# Antibody substitutions against a cysteine-rich CPCC domain-containing protein

The target is a cysteine-rich CPCC domain-containing protein from the Terrabacteria group: MTSPTSSTDPSGRQGYSCPSCGYLTLRARAMYEICQVCGWEDTGQGDEDADEYRGGPNRVTLTEARENFRAIGASEERLLGQVRPPKDSEIPDHGR

Starting antibody Fv, with heavy (HC) and light (LC) chains each numbered sequentially: VH: QVQLVQSGAEVKKPGASVKVSCKAFGYTFTKYTIHWVRQAPGQGLEWVGWIYAKSGYTNYAQKFQGRVTMTRDTSISTAYMELSRLRSDDTAVYYCARLFSRDTPDNDGAYWGQGTMVTVSS VL: DIQMTQSPSSVSASVGDRVTIACRASQSVGHYLNWYQQRPGKAPQLLIYAATNLQSGVPSRFSGSGSGTDFTLTINSLQPEDFATYYCQQGAGISYTFGGGTKLEIK

The two are predicted to dock like this:
Amino acid sequence: MTSPTSSTDPSGRQGYSCPSCGYLTLRARAMYEICQVCGWEDTGQGDEDADEYRGGPNRVTLTEARENFRAIGASEERLLGQVRPPKDSEIPDHGR
Amino acid sequence: QVQLVQSGAEVKKPGASVKVSCKAFGYTFTKYTIHWVRQAPGQGLEWVGWIYAKSGYTNYAQKFQGRVTMTRDTSISTAYMELSRLRSDDTAVYYCARLFSRDTPDNDGAYWGQGTMVTVSS
Amino acid sequence: DIQMTQSPSSVSASVGDRVTIACRASQSVGHYLNWYQQRPGKAPQLLIYAATNLQSGVPSRFSGSGSGTDFTLTINSLQPEDFATYYCQQGAGISYTFGGGTKLEIK
């Protein structure tokens, strides 16, 4: 578990950041794990390809998922009934 | 500058419906949700629901399910809230608002309409 | 839905006093917690967003703290214009909720 998104978190919190919502909900990156906070399925997309539609389990680009999460609290509207707020353990330590 | 302008005060009888409008200025309407919040006289703020202007998707507080309908018209940047089967305890000021939507660094702020008084009297 | 409990429901204080208002969520809301000020007859105005961030144009005597379930709004050195009602509001879930409000009155 050496993903860059998790290696800078010294708090000992378990998990990697979801690329859509930023909460520490993923056990590993790019393992097709569904983030329970926003519903994004982590296919391995990140900032470099956020505007690309990759198909598969997500019906939106990562950019769209981020916009949707900010606006409505889920990566896609169809997932609103399935998502939950982050647990305390899923909140990243805020950097300086 | 962001501004939300609401329709004027309404007086209704019990059993009627009311539809309040909220016209948005100064931002890209389709990028945000519009929330509706009411405040009965002397009472606190009560969230009614939101509509995502992009898609028209809605989410309502449980106590308003089945009585509230939120819509929008993106061509005129206007959101609407309709409340049916009115009762006297629906008397309140109804606000539309663009609320701070998540922990985002872009600091979009929060903006409230001026409020619309809806009076339901028998 | 996430319940927000605000305390106290009212407080009497004098100009120059320091006031602390608490807000507790029934489950974690992370830092998705906002504070509003409402003067009589006016729409609410945002004071603090994301638990700790001061909204532009809000005086520095206002501050917010907390995360998760327990949050605090602090007003240092009260001014006459600070006598108003204060609300917390969570935006972590798909539904939003407000606290019951704290009315700050002049002593």
């Amino acid at each position: 578990m050496t993903s860059p998104t998790s290696s800078t978190d010294p708090s000992g919190r378990q998990g990697y950041s979801c690329p859509s919502c930023g909460y520490l909900t993923l056990r590993a990156r790019a393992m097709y794990e569904i983030c329970q906070v926003c519903g994004w399925e982590d296919t391995g997309q990140g900032d470099e390809d956020a505007d690309e539609y990759r198909g598969g389990p997500n019906r939106v680009t990562l950019t769209e998922a981020r916009e949707n999460f900010r606006a409505i609290g889920a990566s896609e509207e169809r997932l609103l009934g399935q998502v939950r707020p982050p647990k305390d353990s899923e909140i990243p330590d805020h950097g300086r | 500058q962001v501004q939300l302008v609401q329709s004027g005060a309404e007086v209704k009888k019990p059993g009627a419906s009311v539809k309040v409008s909220c016209k948005a200025f100064g931002y890209t309407f389709t990028k945000y949700t519009i929330h509706w919040v009411r405040q009965a006289p002397g009472q606190g703020l009560e969230w009614v629901g939101w509509i995502y202007a992009k898609s028209g998707y809605t989410n309502y507080a449980q106590k308003f399910q089945g009585r509230v309908t939120m819509t929008r018209d993106t061509s005129i940047s206007t959101a609407y809230m309709e409340l049916s089967r009115l009762r006297s305890d629906d008397t309140a000021v109804y606000y539309c608002a663009r609320l701070f939507s998540r922990d985002t660094p872009d600091n979009d702020g929060a903006y409230w309409g001026q409020g619309t008084m809806v009076t339901v009297s028998s | 839905d996430i319940q927000m409990t605000q305390s106290p429901s009212s407080v009497s204080a004098s100009v120059g006093d320091r006031v602390t208002i608490a807000c507790r969520a029934s489950q974690s809301v992370g830092h998705y917690l906002n504070w509003y000020q409402q003067r009589p007859g006016k729409a609410p105005q945002l004071l603090i967003y994301a638990a700790t961030n001061l909204q532009s144009g809000v005086p520095s005597r206002f501050s917010g703290s907390g995360s998760g379930t327990d949050f605090t709004l602090t007003i240092n050195s009260l001014q006459p214009e600070d006598f108003a009602t204060y609300y917390c509001q969570q935006g972590a879930g798909i539904s939003y909720t407000f606290g019951g409000g704290t009315k700050l009155e002049i002593k």

All structures and binding outcomes here are computed rather than measured.

## Step 1: HC Y52→I/R102→V, LC H31→W/I94→Y

Problem: HC Y52 hydrogen-bonds to target N68 and contacts A71 and I72, while HC R102 contacts F69, R70 and G73. LC H31 grazes target Y23 and I91, and LC I94 meets L80. After these substitutions, how well does the antibody bind?

Solution: Probably far less well. No reliable pose emerges, so lost aromatic packing is only a possible cause.

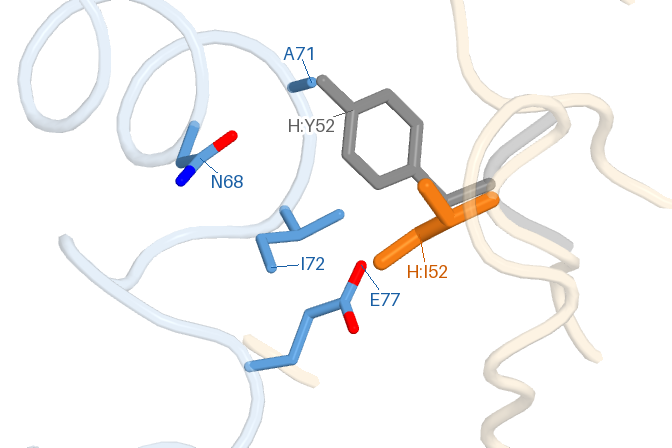
HC Y52→I overlaid on the earlier pose, old side chain gray and new orange, with target N68, A71 and I72 blue. Dashes in these pictures mark polar contacts in a single prediction; the text counts only contacts that most of the models share.

## Step 2: HC K31→R/Y52→S/S55→E/D103→L

Problem: HC Y52 and S55 hydrogen-bond to target N68 and E77, respectively. HC K31 grazes target R70 and A71, and HC D103 lacks steady contact. Does this variant outperform the start?

Solution: No, it is predicted to underperform badly, without a dependable pose. Losing the ring or placing glutamate beside target E77 could be responsible.

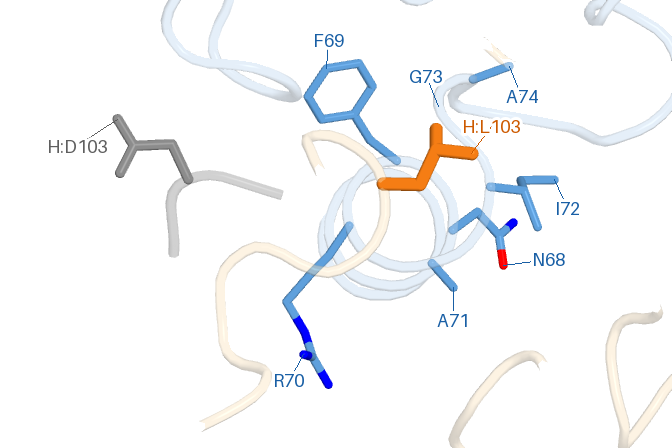
HC D103→L overlaid on the earlier pose, with target N68 through A74.

## Step 3: HC K54→R/T104→M

Problem: HC K54 grazes target N68, and HC T104 rests against R70. Do these substitutions compromise recognition?

Solution: No, predicted recognition improves, making this the current lead. HC R54 hydrogen-bonds to target N68, and HC M104 contacts Y23, which LC Y32 releases. Flexible, nonpolar methionine plausibly suits that ring, though either substitution may contribute.

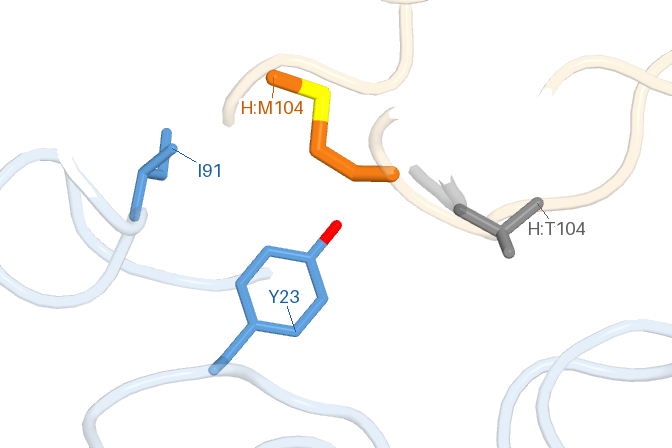
HC T104→M near target Y23 and I91, with the old binder overlaid on the new pose.

## Step 4: HC R54→K/Y57→T/S101→L/D108→N

Problem: HC R54 hydrogen-bonds to target N68, and HC Y57 covers E77 and L80. Target R70 touches HC S101 and forms a salt bridge with HC D108. Should this variant bind worse than the current lead?

Solution: Yes, it is expected to. The pose shifts, and although HC T57 hydrogen-bonds to target E77, the other three positions largely disengage. Losing the salt bridge and L80 packing may matter.

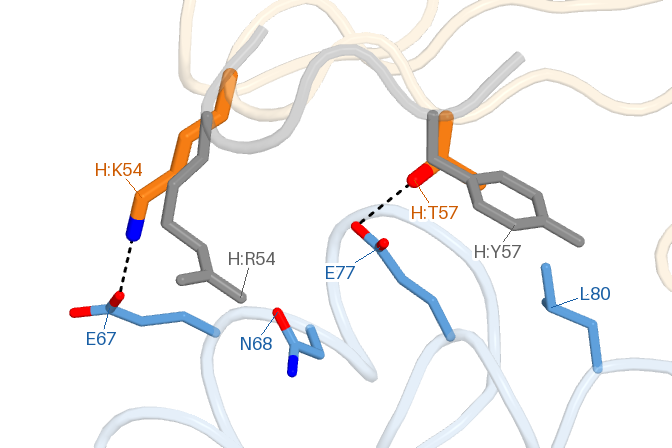
HC Y57→T/R54→K with target E67, N68, E77 and L80.

## Step 5: HC K31→N, LC S28→T

Problem: HC K31 only brushes target E67 and A71, as LC S28 does P85. Is binding gained or reduced?

Solution: Predicted binding is greatly reduced, and no reliable pose remains. Such faint contacts do not explain the loss.

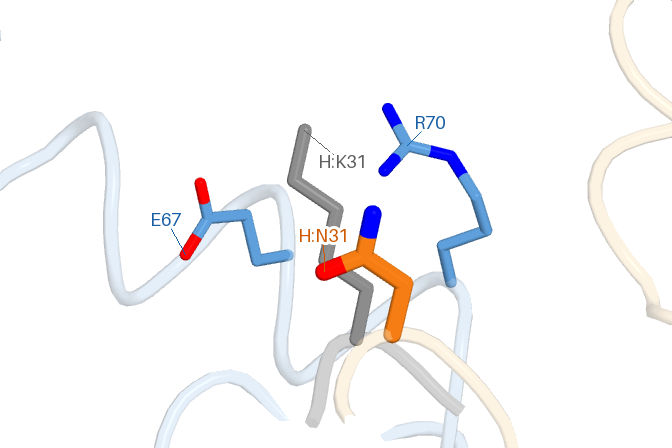
HC K31→N with target E67 and R70.

## Step 6: HC R54→K/S101→L/D103→G, LC G30→S

Problem: HC R54 hydrogen-bonds to target N68. HC S101 and D103 touch target R70, the latter forming a salt bridge, and LC G30 grazes P85 and P86. How should this variant rank against the current lead?

Solution: Above it in predicted binding, so it takes over. HC K54 keeps the bond to target N68 and adds a salt bridge to E67. The HC G103 backbone hydrogen-bonds to target Y23, and LC S30 to the P86 backbone. These gains may outweigh the lost R70 contacts.

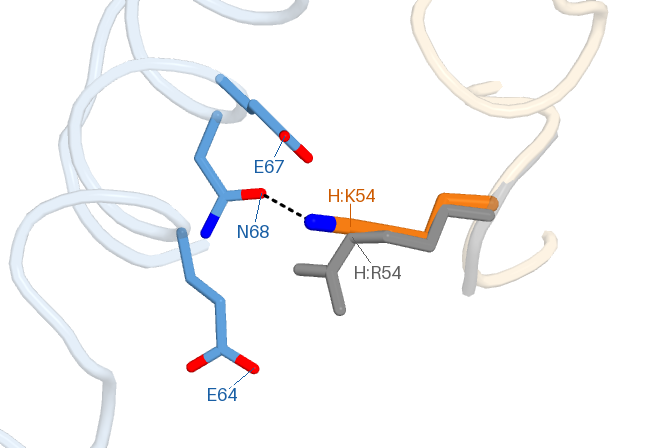
HC R54→K with target E64, E67 and N68.

## Step 7: HC G103→V/M104→Y/P105→H, LC H31→M

Problem: HC G103 and LC H31 hydrogen-bond to target Y23. HC M104 covers target C21, G22, Y23 and P92, while HC P105 meets G95 and R96. How well does the substituted antibody bind?

Solution: Probably less well than before. HC Y104 and LC M31 touch target I91, but HC V103 and H105 lack steady contacts. Losing both Y23 hydrogen bonds is a plausible cause.

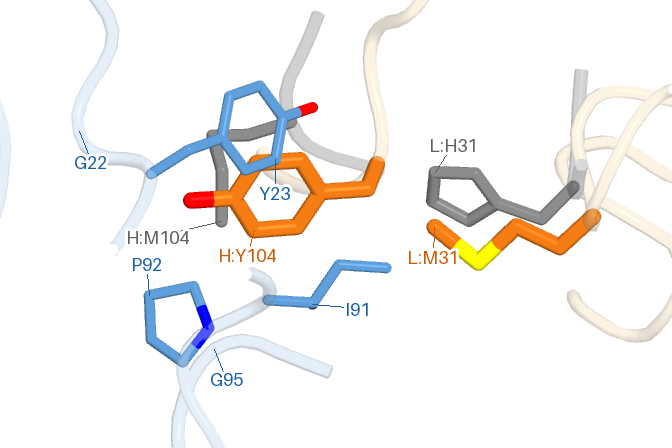
HC M104→Y and LC H31→M near target Y23, I91 and P92, with the old binder overlaid on the new pose.

## Step 8: HC S55→F/R102→K, LC S30→D

Problem: HC S55 hydrogen-bonds to target E77, HC R102 lies against G73, and LC S30 bonds to the P86 backbone. Does this variant outperform the current lead?

Solution: No, its computed binding falls far short, with no trustworthy pose. One possible reason is that neither serine's replacement offers a hydroxyl donor.

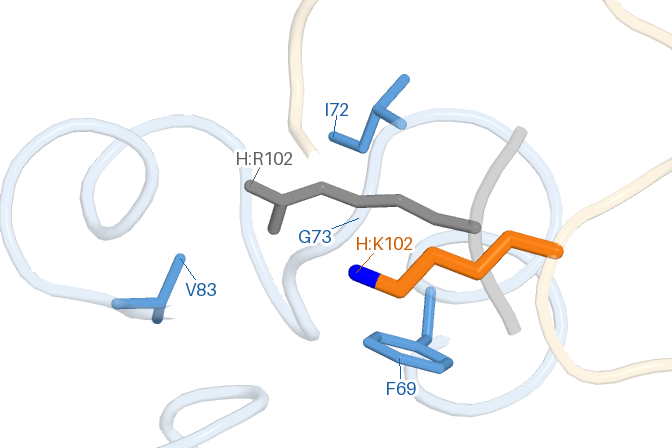
HC R102→K with target F69, I72 and G73.

## Step 9: HC T33→I, LC A92→W

Problem: HC T33 sits against target A71, and LC A92 against P85. Do larger side chains compromise recognition?

Solution: Yes, modelled recognition suffers. LC W92 still touches target P85, but the pose shifts and LC S30 and H31 lose their hydrogen bonds. The added bulk may displace them.

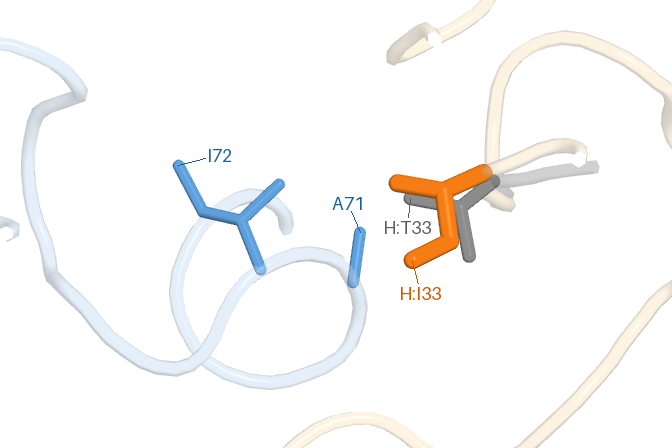
HC T33→I with target A71 and I72.

## Step 10: HC G103→E, LC S30→N

Problem: The HC G103 backbone hydrogen-bonds to target Y23, and LC S30 to the P86 backbone. Is binding gained or reduced?

Solution: Sharply reduced, by prediction. LC N30 bonds to target D88 instead, HC E103 merely brushes Y23, and LC H31 loses that ring. A looser hold on Y23 likely contributes.

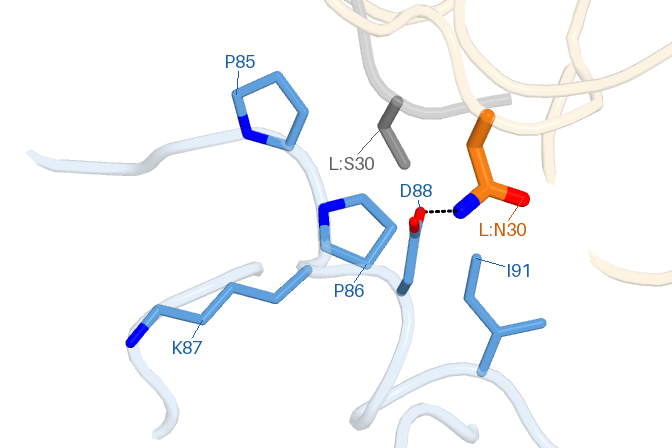
LC S30→N with target P85, P86 and D88.

## Step 11: HC Y52→W/Y57→T/M104→N, LC T52→S

Problem: HC Y52 engages target N68, A71 and I72, HC Y57 covers E77 and L80, and HC M104 covers the Y23 patch. LC T52 lacks steady contact. Where should this variant rank?

Solution: Far below the current lead in predicted binding. HC W52 keeps its packing but loses the target N68 bond, HC T57 leaves L80, and HC N104 moves to R70. Reduced nonpolar contact may be part of the cost.

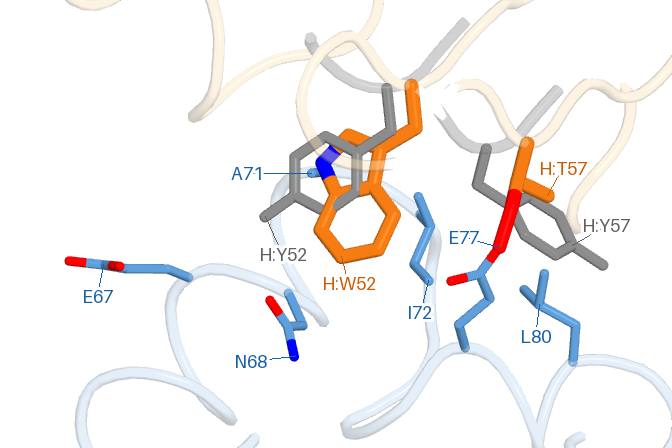
HC Y52→W/Y57→T with target N68, I72, E77 and L80.

## Step 12: HC S55→G/R102→W

Problem: HC S55 hydrogen-bonds to target E77, and HC R102 touches G73. How should this pair rank against the current lead?

Solution: Far below it in computed binding. The pose is uncertain, so a missing hydroxyl and a crowding indole are only candidate explanations.

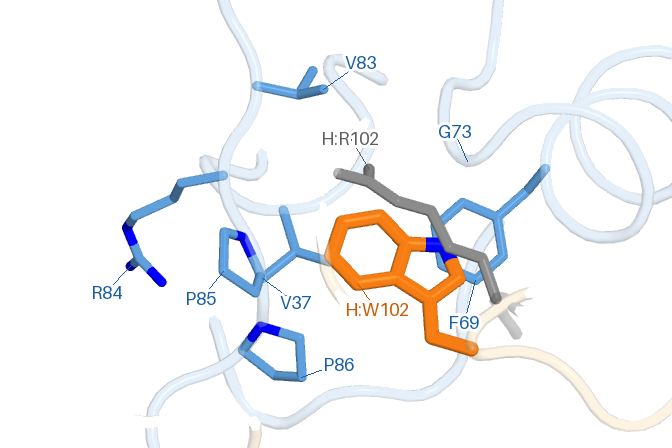
HC R102→W with target F69, G73 and P85.

## Step 13: HC F100→V/P105→R, LC Y32→K

Problem: HC F100 lacks steady contact, HC P105 meets target G95 and R96, and LC Y32 rests on P85 and P86. After these substitutions, how well does the antibody bind?

Solution: Probably better than before, and it becomes the current lead. HC R105 keeps the packing and hydrogen-bonds to the backbone of target H94 and R96, while LC K32 bonds to Y23. Long hydrogen-bond donors seem to suit these loops, though no substitution is tested alone.

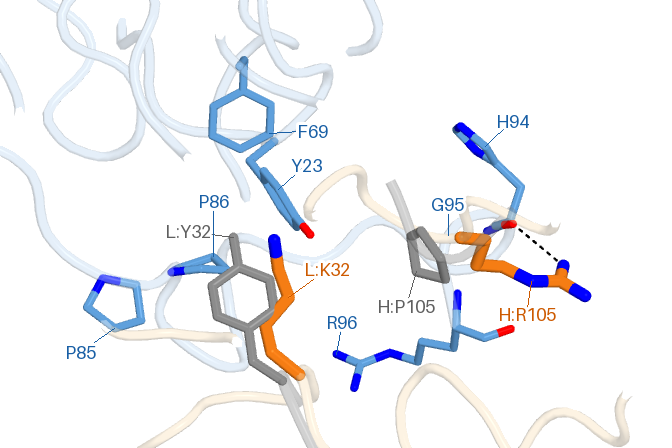
HC P105→R and LC Y32→K with target Y23, H94, G95 and R96.

## Step 14: HC Y57→T/R105→P

Problem: HC Y57 covers target E77 and L80, and HC R105 bonds to the H94 and R96 backbone. Does this variant outperform the current lead?

Solution: No, it is predicted to underperform. HC T57 retains only target E77, and HC P105 has no steady partner. Proline's inability to donate hydrogen bonds and the lost L80 contact may both count.

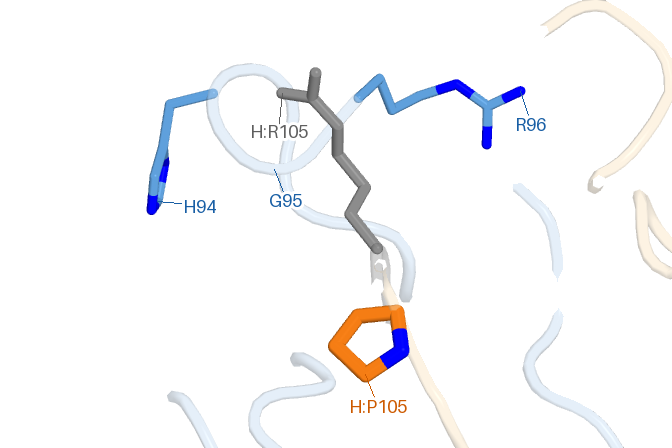
HC R105→P with target H94, G95 and R96.

## Step 15: HC M104→P/R105→G, LC H31→F

Problem: HC M104 covers target G22, Y23, P92 and G95, HC R105 holds H94 through R96, and LC H31 hydrogen-bonds to Y23. Is recognition compromised?

Solution: Yes, in the model. HC P104 keeps the same neighbours and HC G105 makes a backbone bond to target G95, but LC positions 31 and 32 lose their Y23 bonds. The thinner polar network probably hurts.

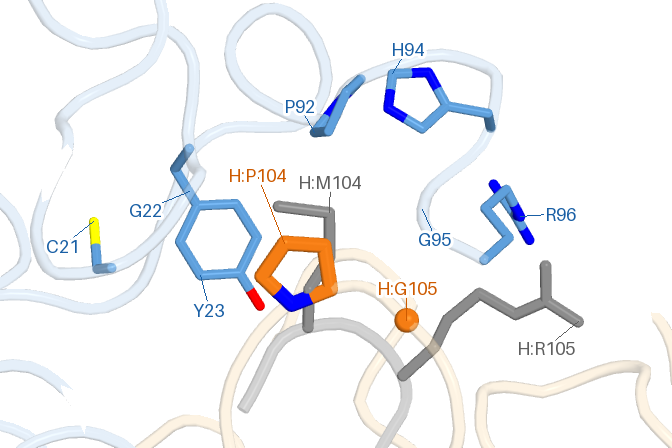
HC M104→P/R105→G with target Y23, P92, G95 and R96.

## Step 16: HC T33→W/W50→F

Problem: HC T33 contacts target A71, and HC W50 spans I72 and L80. Should this variant bind worse than the current lead?

Solution: Yes, far worse by prediction, with no settled pose. Tryptophan may crowd target A71, while the smaller phenylalanine may leave a gap.

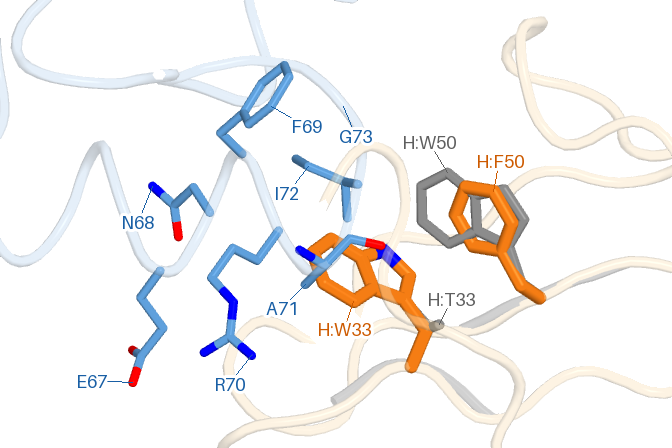
HC T33→W/W50→F overlaid on the earlier pose, with target A71 and I72.

## What this target wants from a binder

The best design comes from step 13 and ranks far above the start in predicted binding. It carries HC F100→V/S101→L/D103→G/T104→M/P105→R and LC G30→S/Y32→K, with HC position 54 back at lysine.

Its sequence: VH: QVQLVQSGAEVKKPGASVKVSCKAFGYTFTKYTIHWVRQAPGQGLEWVGWIYAKSGYTNYAQKFQGRVTMTRDTSISTAYMELSRLRSDDTAVYYCARLVLRGMRDNDGAYWGQGTMVTVSS VL: DIQMTQSPSSVSASVGDRVTIACRASQSVSHKLNWYQQRPGKAPQLLIYAATNLQSGVPSRFSGSGSGTDFTLTINSLQPEDFATYYCQQGAGISYTFGGGTKLEIK

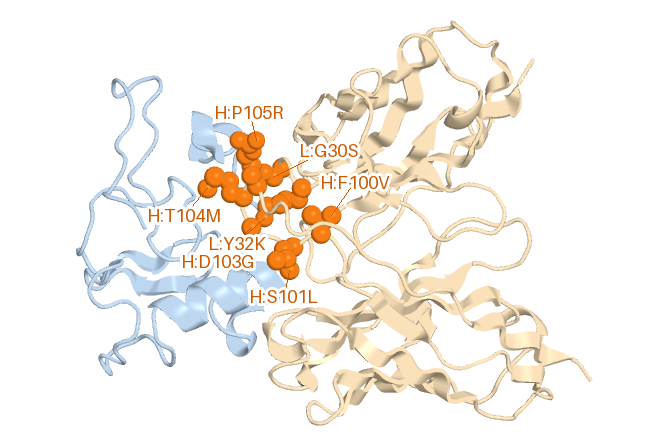
The final complex, target pale blue and binder pale orange, with side chains that differ from the start as orange spheres.

Along the target's helices, the predictions favor aromatics at HC 50, 52 and 57 to cover A71, I72 and L80. Around them, HC K54 pairs with target E67 and N68, HC S55 bonds to E77, and HC R102 holds the backbone from R70 to I72.

At the target's loops, they favor methionine at HC 104 against Y23 and P92, glycine at HC 103, and hydrogen-bond donors nearby. LC H31 and K32 reach target Y23, LC S30 reaches the P86 backbone, and HC R105 the H94 and R96 backbone.

They disfavor variants that enlarge HC T33 or LC A92, replace HC Y52, S55, Y57 or R102, or lose the bond between LC H31 and target Y23. Because every step combines substitutions, these preferences for single positions remain inferences.